# Design review of a minibinder against Vibrio cholerae Crl

The target is the sigma factor-binding protein Crl from Vibrio cholerae serotype O1.

Target sequence: MSEMTKTPTHYRLLSTLKAMGPYLREGQCSERFYLFDCLASCVNDKKSPEKREFWGWWMELTQNEQEMSACYHIGRYTLAGDWVAEAIPESAQAEVNHTQAEFHKKLVKTLRERFEISVTVSTESAPFA

Starting binder sequence: MEEIRRLYREAIEAMMRFYGVKEISEELLERAIEEAIEKVRREGFTPEDGERYLDYLARPIIQRLAQ

The two are predicted to dock like this:
């Protein structure tokens, strides 16, 4: 098929998504798959930096043509540099919810305005507060 | 002219736009970058690790500027 499409290239998407703040994990992105995360609050800020873990969220954005599916997960960023899904304490809830909601709003707006890409939240996604 | 300072600049500017900081002047941007670098150092992060955690470290700085 040689139709002109409105779908941007992978690199143009990367550039745009990277400019939305410090949330894109560029090294873990690939064609039609974009990974974001947010370190919302520290589990224990009395620990030295190399021993700190964070409450937050990560989101897998998968693309099918002019649609993207966003799947959010909530949990803890561990010392191994991996996320684990788990319940967060009440004290972390506000910051996690706020950062997630603000990011999602801007993601939807940016993709619609720049590329006419619609975003839906996957049924597997963690609920927003 | 450090390469890591350039990466911090890119991230800080993107955060300022994301959070709706108005009238981003060169002076304001440079001050925000310096504050972020100092917080990275004060918290004990290396410059390279500080970039990974910049979302967390700089967020209160940028949110204050956005008010």
């Amino acid at each position: 098929m040689s139709e002109m499409t409105k779908t941007p290239t992978h690199y143009r998407l990367l550039s745009t998504l990277k400019a939305m703040g410090p949330y894109l994990r560029e090294g873990q992105c690939s064609e039609r798959f974009y990974l974001f995360d947010c370190l919302a609050s520290c589990v224990n800020d009395k620990k030295s930096p190399e021993k700190r873990e964070f409450w937050g969220w990560w989101m897998e954005l998968t693309q099918n043509e002019q649609e993207m599916s966003a799947c959010y997960h909530i949990g803890r960023y561990t010392l191994a540099g991996d996320w684990v899904a788990e319940a967060i304490p009440e004290s972390a809830q506000a910051e996690v919810n706020h950062t997630q909601a603000e990011f999602h709003k801007k993601l939807v707006k940016t993709l619609r305005e720049r590329f006419e890409i619609s975003v839906t939240v996957s049924t597997e996604s963690a609920p927003f507060a | 002219m450090e390469e890591i300072r350039r990466l911090y600049r890119e991230a800080i500017e993107a955060m300022m736009r994301f959070y709706g900081v108005k009238e981003i002047s060169e002076e304001l941007l440079e001050r925000a970058i310096e504050e972020a670098i100092e917080k990275v150092r004060r918290e004990g992060f290396t410059p390279e690790d500080g970039e990974r955690y910049l979302d967390y470290l700089a967020r209160p700085i940028i949110q204050r500027l956005a008010q």

Every structure and effect described here comes from computational prediction rather than measurement.

Round 1. The starting binder receives Ile33Val and Glu43Ala in helix 2 and Asp55Glu in helix 3. Predicted binding is essentially unchanged, so the start remains the working design. Position 33 makes no lasting target contact, and Ala43 gives up a salt bridge to target Arg52. The longer Glu55 still lies against target Pro22 and Tyr23, but hydrogen bonds to Tyr23 instead of the Leu39 backbone. These changes may be minor or may offset one another.

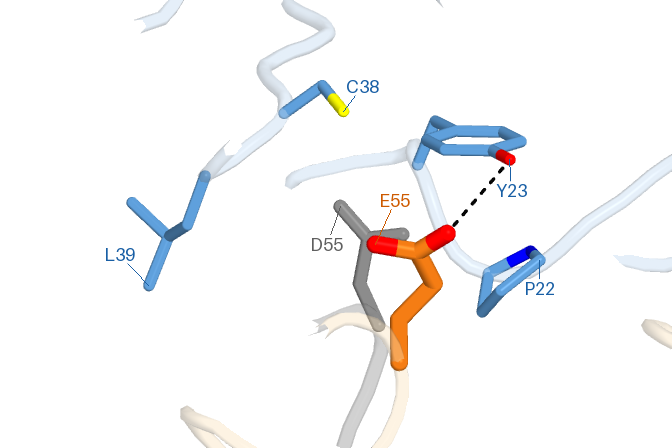
Asp55Glu is shown with the old side chain in gray, the new one in orange, and target Pro22, Tyr23, Cys38 and Leu39 in blue. These views use one predicted model apiece and draw its polar contacts as dashes; a bond that most other predictions lack is treated as absent in the text.

Round 2. Phe18Asp, alone in helix 1, leaves predicted binding about the same and is not kept. The phenylalanine touches target Met20, Tyr23, Glu102, Phe103 and Lys106, whereas aspartate makes only a salt bridge to Lys106. The binder shifts, bringing its Leu7 against target Lys18 and its Ala11 against target Pro22. The charge pair and new contacts plausibly compensate for the missing ring.

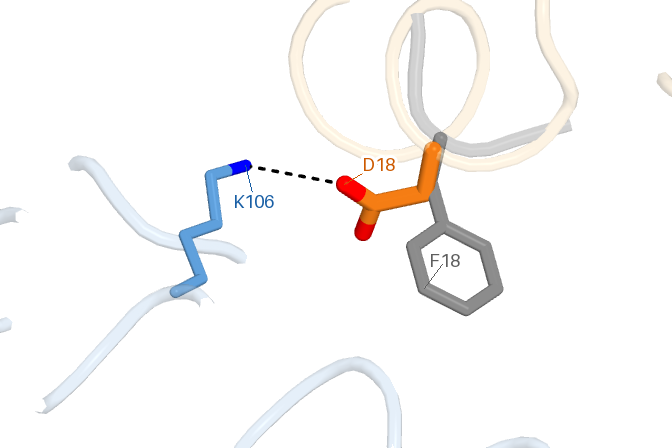
Phe18Asp is shown beside target Lys106, with the old binder superimposed on the new pose.

Round 3. Ile37Glu in helix 2, Phe45Tyr in the following loop, and Asp55Phe and Tyr56His in helix 3 together make a poorer predicted binder, which is set aside. Position 37 stays off the target, and Tyr45 preserves the contact with target Pro49. Phe55 meets target Tyr23, Cys38 and Thr99 but cannot replace aspartate's hydrogen bond to the Leu39 backbone. His56 loses target Ser41 and gains a hydrogen bond to target Arg52. The binder moves and several helix 1 contacts are exchanged, so the cause may be spread across the interface.

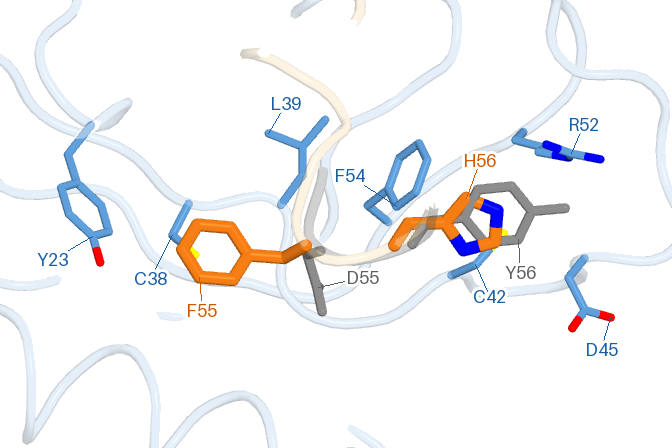
Asp55Phe and Tyr56His appear among target Tyr23, Leu39, Cys42, Arg52 and Phe54, with the old binder overlaid on the new pose.

Round 4. Phe18Lys, Glu43Tyr, Phe45Ile and Tyr53Arg span all three helices and the loop. The result is a large predicted loss, and none is retained. The binder cannot be placed reliably, so its new contacts are unknown. The mutations remove rings that rested on target Tyr23, Pro49 and Phe54, among others, and put a positive charge at a position that faced target Lys106. Either lost packing or repulsion could contribute.

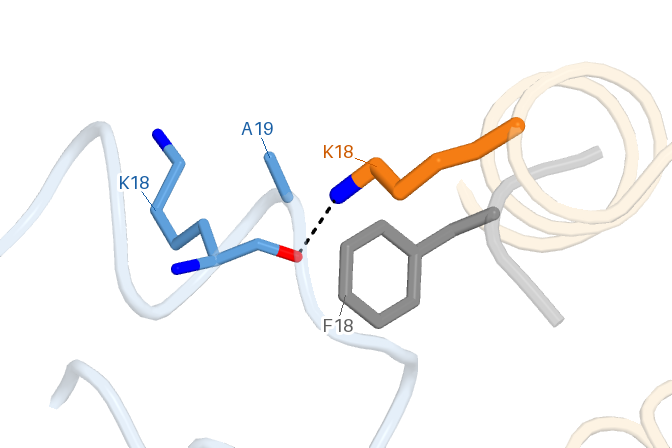
Binder mutation Phe18Lys is drawn with target Lys18 and Ala19, the old binder laid over the new pose.

Round 5. Ala11Lys in helix 1, Phe45Tyr in the loop and Arg59Lys in helix 3 are predicted to boost binding greatly, and all enter the working design. Lys11 reaches target Pro22, which alanine did not, despite the nearby positive charge of target Arg25. Tyr45 stays on target Pro49 and adds a hydrogen bond to target Arg52, presumably through its hydroxyl. Lys59 keeps the salt bridge to target Glu95 and the hydrogen bond to the Ala40 backbone, while leaving Leu39 and Thr99. No single mutation can be given the credit.

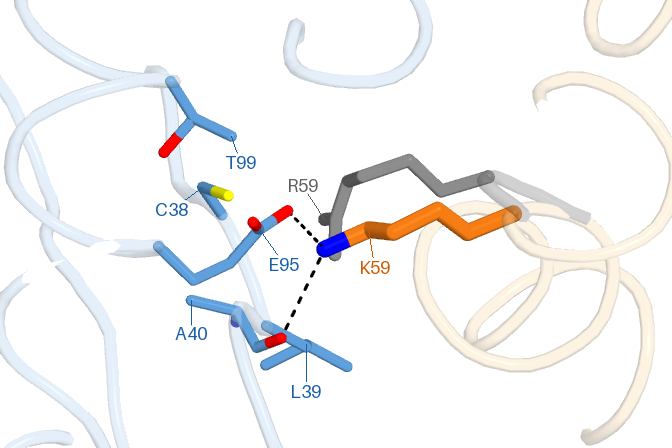
Arg59Lys is shown with target Cys38, Leu39, Ala40, Glu95 and Thr99.

Round 6. Tyr56Lys in helix 3 is expected to reduce affinity, and the tyrosine stays. Its ring rests on target Cys42 and Phe54, while lysine runs along Leu39, Ala40 and Ser41 and hydrogen bonds to the Ala40 backbone. Binder Asp55 also loses its bond to the target Leu39 backbone. A flexible, charged chain appears to be a poor substitute for a broad ring against Phe54.

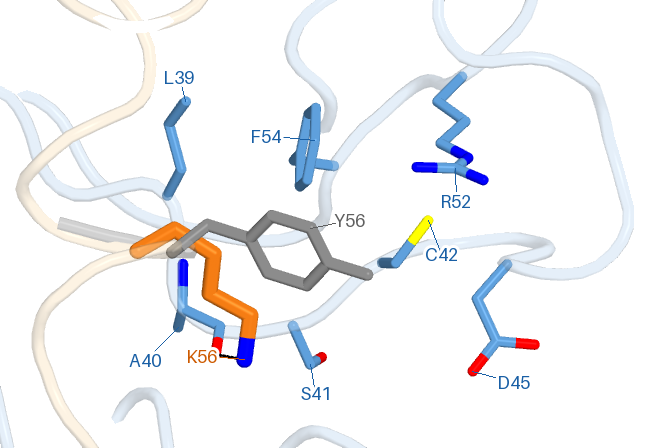
Tyr56Lys appears with target Leu39, Ala40, Ser41, Cys42 and Phe54.

Round 7. Ile33Val in helix 2, Thr46Ser in the loop, and Asp49Ile and Ile62Val in helix 3 give a slight predicted gain and are carried forward. None of these positions touches the target consistently, before or after. Elsewhere, binder Tyr19 regains a hydrogen bond to target Tyr23, binder Tyr56 meets target Ser41, and binder Glu43 loses its salt bridge. The contacts offer no clear explanation, and the effect may be indirect.

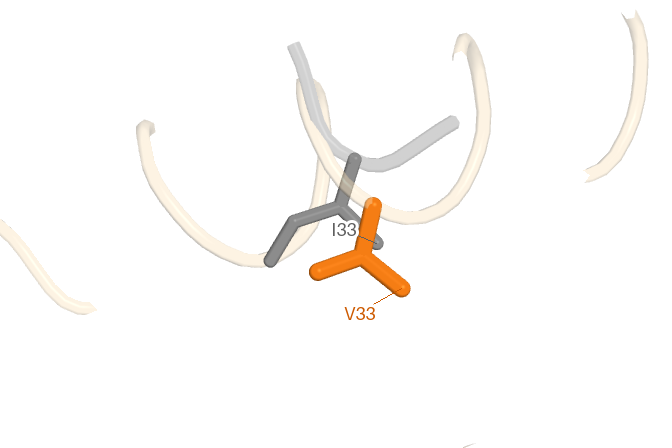
Ile33Val is shown with no target residue near enough to draw.

Round 8. With Lys11Asp, Tyr45Trp and Lys59His, predicted binding is sharply reduced, and the working design stands. No trustworthy placement emerges, leaving only the old contacts as a guide. Aspartate shortens the side chain that reached target Pro22, tryptophan enlarges the ring on target Pro49 and lacks a hydroxyl, and a mostly neutral histidine replaces the charged partner of target Glu95. Any of these might be costly.

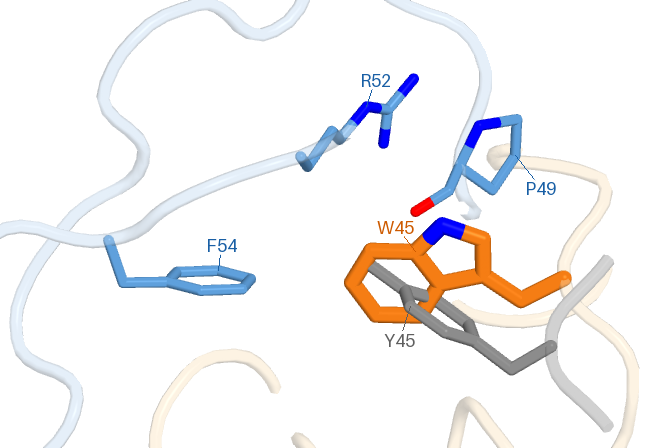
Tyr45Trp is drawn with target Pro49, Arg52 and Phe54.

Round 9. Phe18Tyr in helix 1 is expected to enhance affinity and joins the working design. The ring keeps its contacts with target Gly21, Tyr23, Glu102, Phe103 and Lys106, and trades Met20 for Pro22. A new hydrogen bond reaches the target Phe103 backbone, although binder Tyr19 loses its bond to Tyr23. The benefit probably comes from adding a polar anchor while preserving aromatic packing.

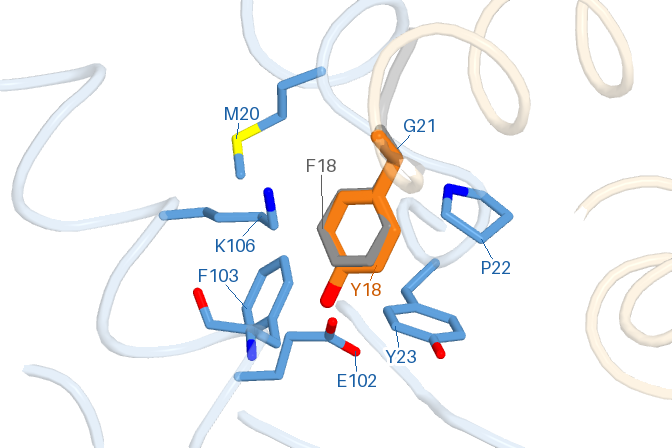
Phe18Tyr is shown among target Met20, Gly21, Pro22, Tyr23, Glu102, Phe103 and Lys106.

Round 10. Glu10Asp, Ala14Met and Tyr18Asp in helix 1, with Tyr53Phe in helix 3, yield a far poorer predicted binder and are dropped. The new complex is too uncertain to assign contacts. In the working design, Glu10 pairs with target Lys18 and Ala14 sits against target Ala19 and Gly21, where methionine may be too bulky. Tyr18's ring is also removed, but aspartate there was tolerated in round 2, so it cannot be assumed responsible.

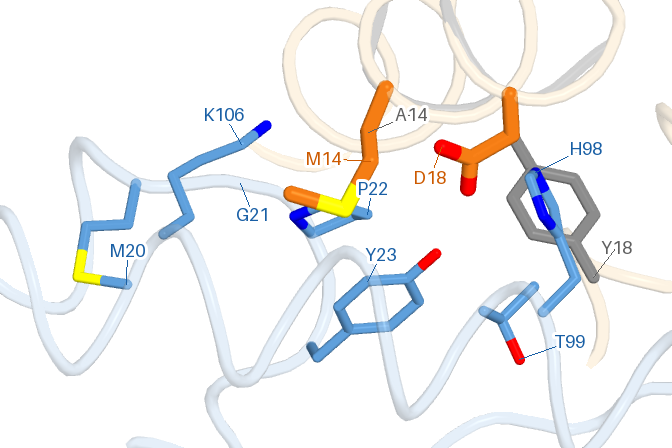
Tyr18Asp and Ala14Met appear with target Met20, Gly21, Pro22, Tyr23 and Lys106, the old binder superimposed on the new pose.

Round 11. Ile49Lys, Asp55Phe and Tyr56Leu, all in helix 3, are predicted to diminish binding greatly and are not adopted. Lys49 only grazes target Glu50. Phe55 remains on target Pro22 and Tyr23 but forfeits aspartate's salt bridge to Arg25 and hydrogen bond to the Leu39 backbone. Leu56 holds target Phe54 but loses Ser41. As in round 3, positions 55 and 56 change together, so their contributions cannot be separated.

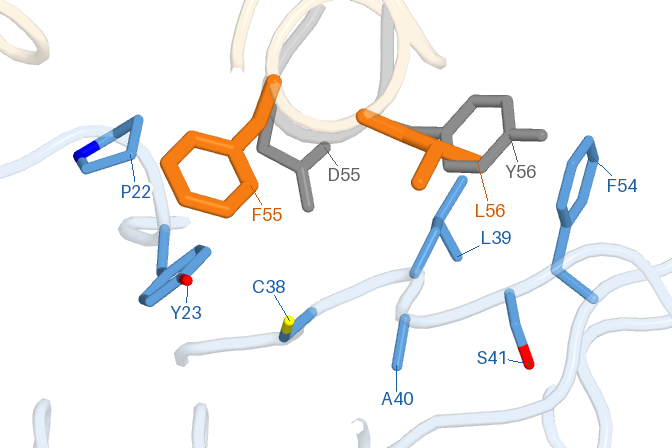
Asp55Phe and Tyr56Leu are drawn with target Pro22, Tyr23, Leu39, Ser41 and Phe54.

Round 12. Lys59His alone causes a large predicted loss, so lysine is retained. The salt bridge to target Glu95 disappears, and histidine finds no stable partner. Being shorter and largely uncharged, it probably cannot engage that carboxylate as lysine and arginine both do. This mutation may also account for much of the loss in round 8.

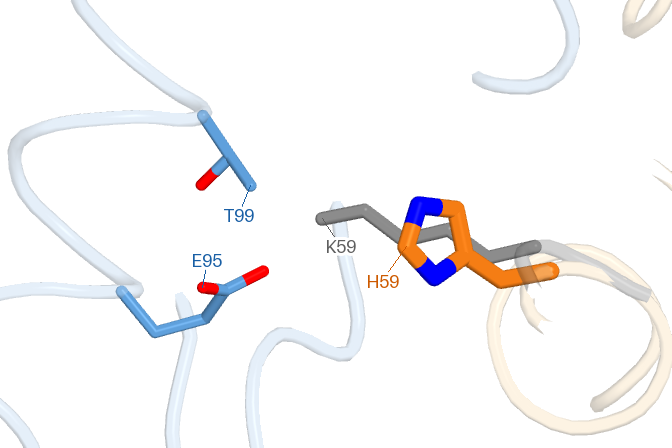
Lys59His is shown with target Glu95 and Thr99.

Round 13. After Tyr53Glu in helix 3, predicted binding is roughly unchanged, and the working design keeps tyrosine. Glutamate still touches target Leu39 but loses Phe54 and Tyr77. Meanwhile, binder Glu43 recovers its salt bridge to target Arg52, and binder Tyr19 its hydrogen bond to target Tyr23. The ring may contribute little, or these gains may mask its absence.

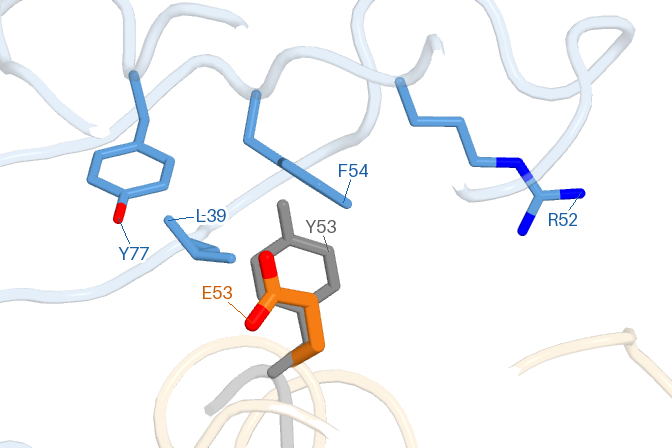
Tyr53Glu appears with target Leu39, Arg52, Phe54 and Tyr77.

Round 14. Helix 3 takes Arg52Gln, Asp55Trp and Lys59Tyr. Predicted binding is greatly reduced, and the mutations are discarded. Gln52 keeps a hydrogen bond to target Tyr77 but loses the salt bridge to target Asp37. Trp55 hydrogen bonds to target Tyr23 in place of the links to Arg25 and Leu39, and Tyr59 has no lasting contact with target Glu95 or anything else on Crl. Losing a charge pair at every mutated position is a likely explanation.

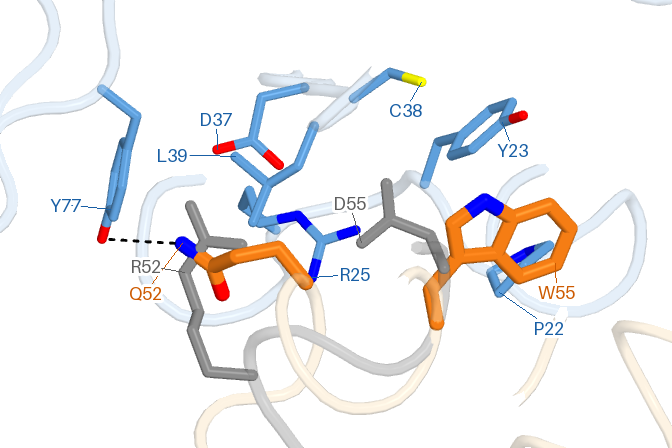
Arg52Gln and Asp55Trp are shown with target Pro22, Tyr23, Arg25, Asp37, Leu39 and Tyr77.

The best design overall is the one from round 9, a far better predicted binder than the start, with a confidently modelled interface. It carries Ala11Lys, Phe18Tyr, Ile33Val, Phe45Tyr, Thr46Ser, Asp49Ile, Arg59Lys and Ile62Val.

Final binder sequence: MEEIRRLYREKIEAMMRYYGVKEISEELLERAVEEAIEKVRREGYSPEIGERYLDYLAKPIVQRLAQ

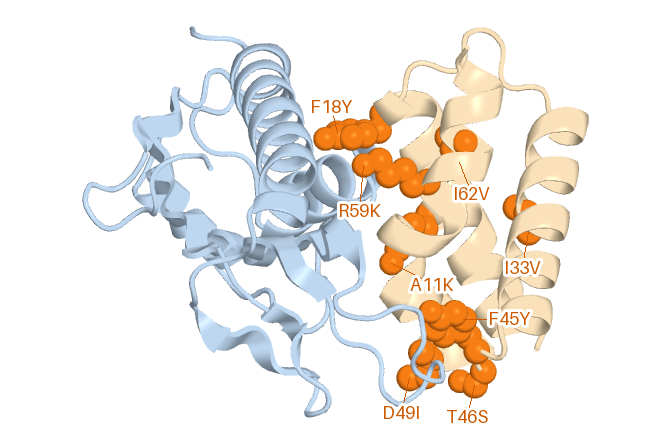
The final complex is shown with the target in pale blue, the binder in pale orange, and side chains that differ from the start as orange spheres.

The predictions favor a binder that combines aromatic packing with well-placed charges. Single mutations give the firmest guidance: tyrosine at position 18 between target Tyr23 and Phe103, tyrosine over lysine at 56 against target Phe54, and a long, positive side chain at 59 for target Glu95. Combined mutations lend weaker support to Lys11 on target Pro22, a small residue at 14 beside target Gly21, Tyr45 at target Pro49 and Arg52, binder Arg52 opposite target Asp37, and an acidic residue at 55 near target Tyr23 and Arg25. Position 53 tolerates glutamate, and 18 accepts aspartate in the starting design with a shifted pose. The predictions argue against histidine at 59 and lysine at 56 and, less certainly, against bulky aromatics at 55.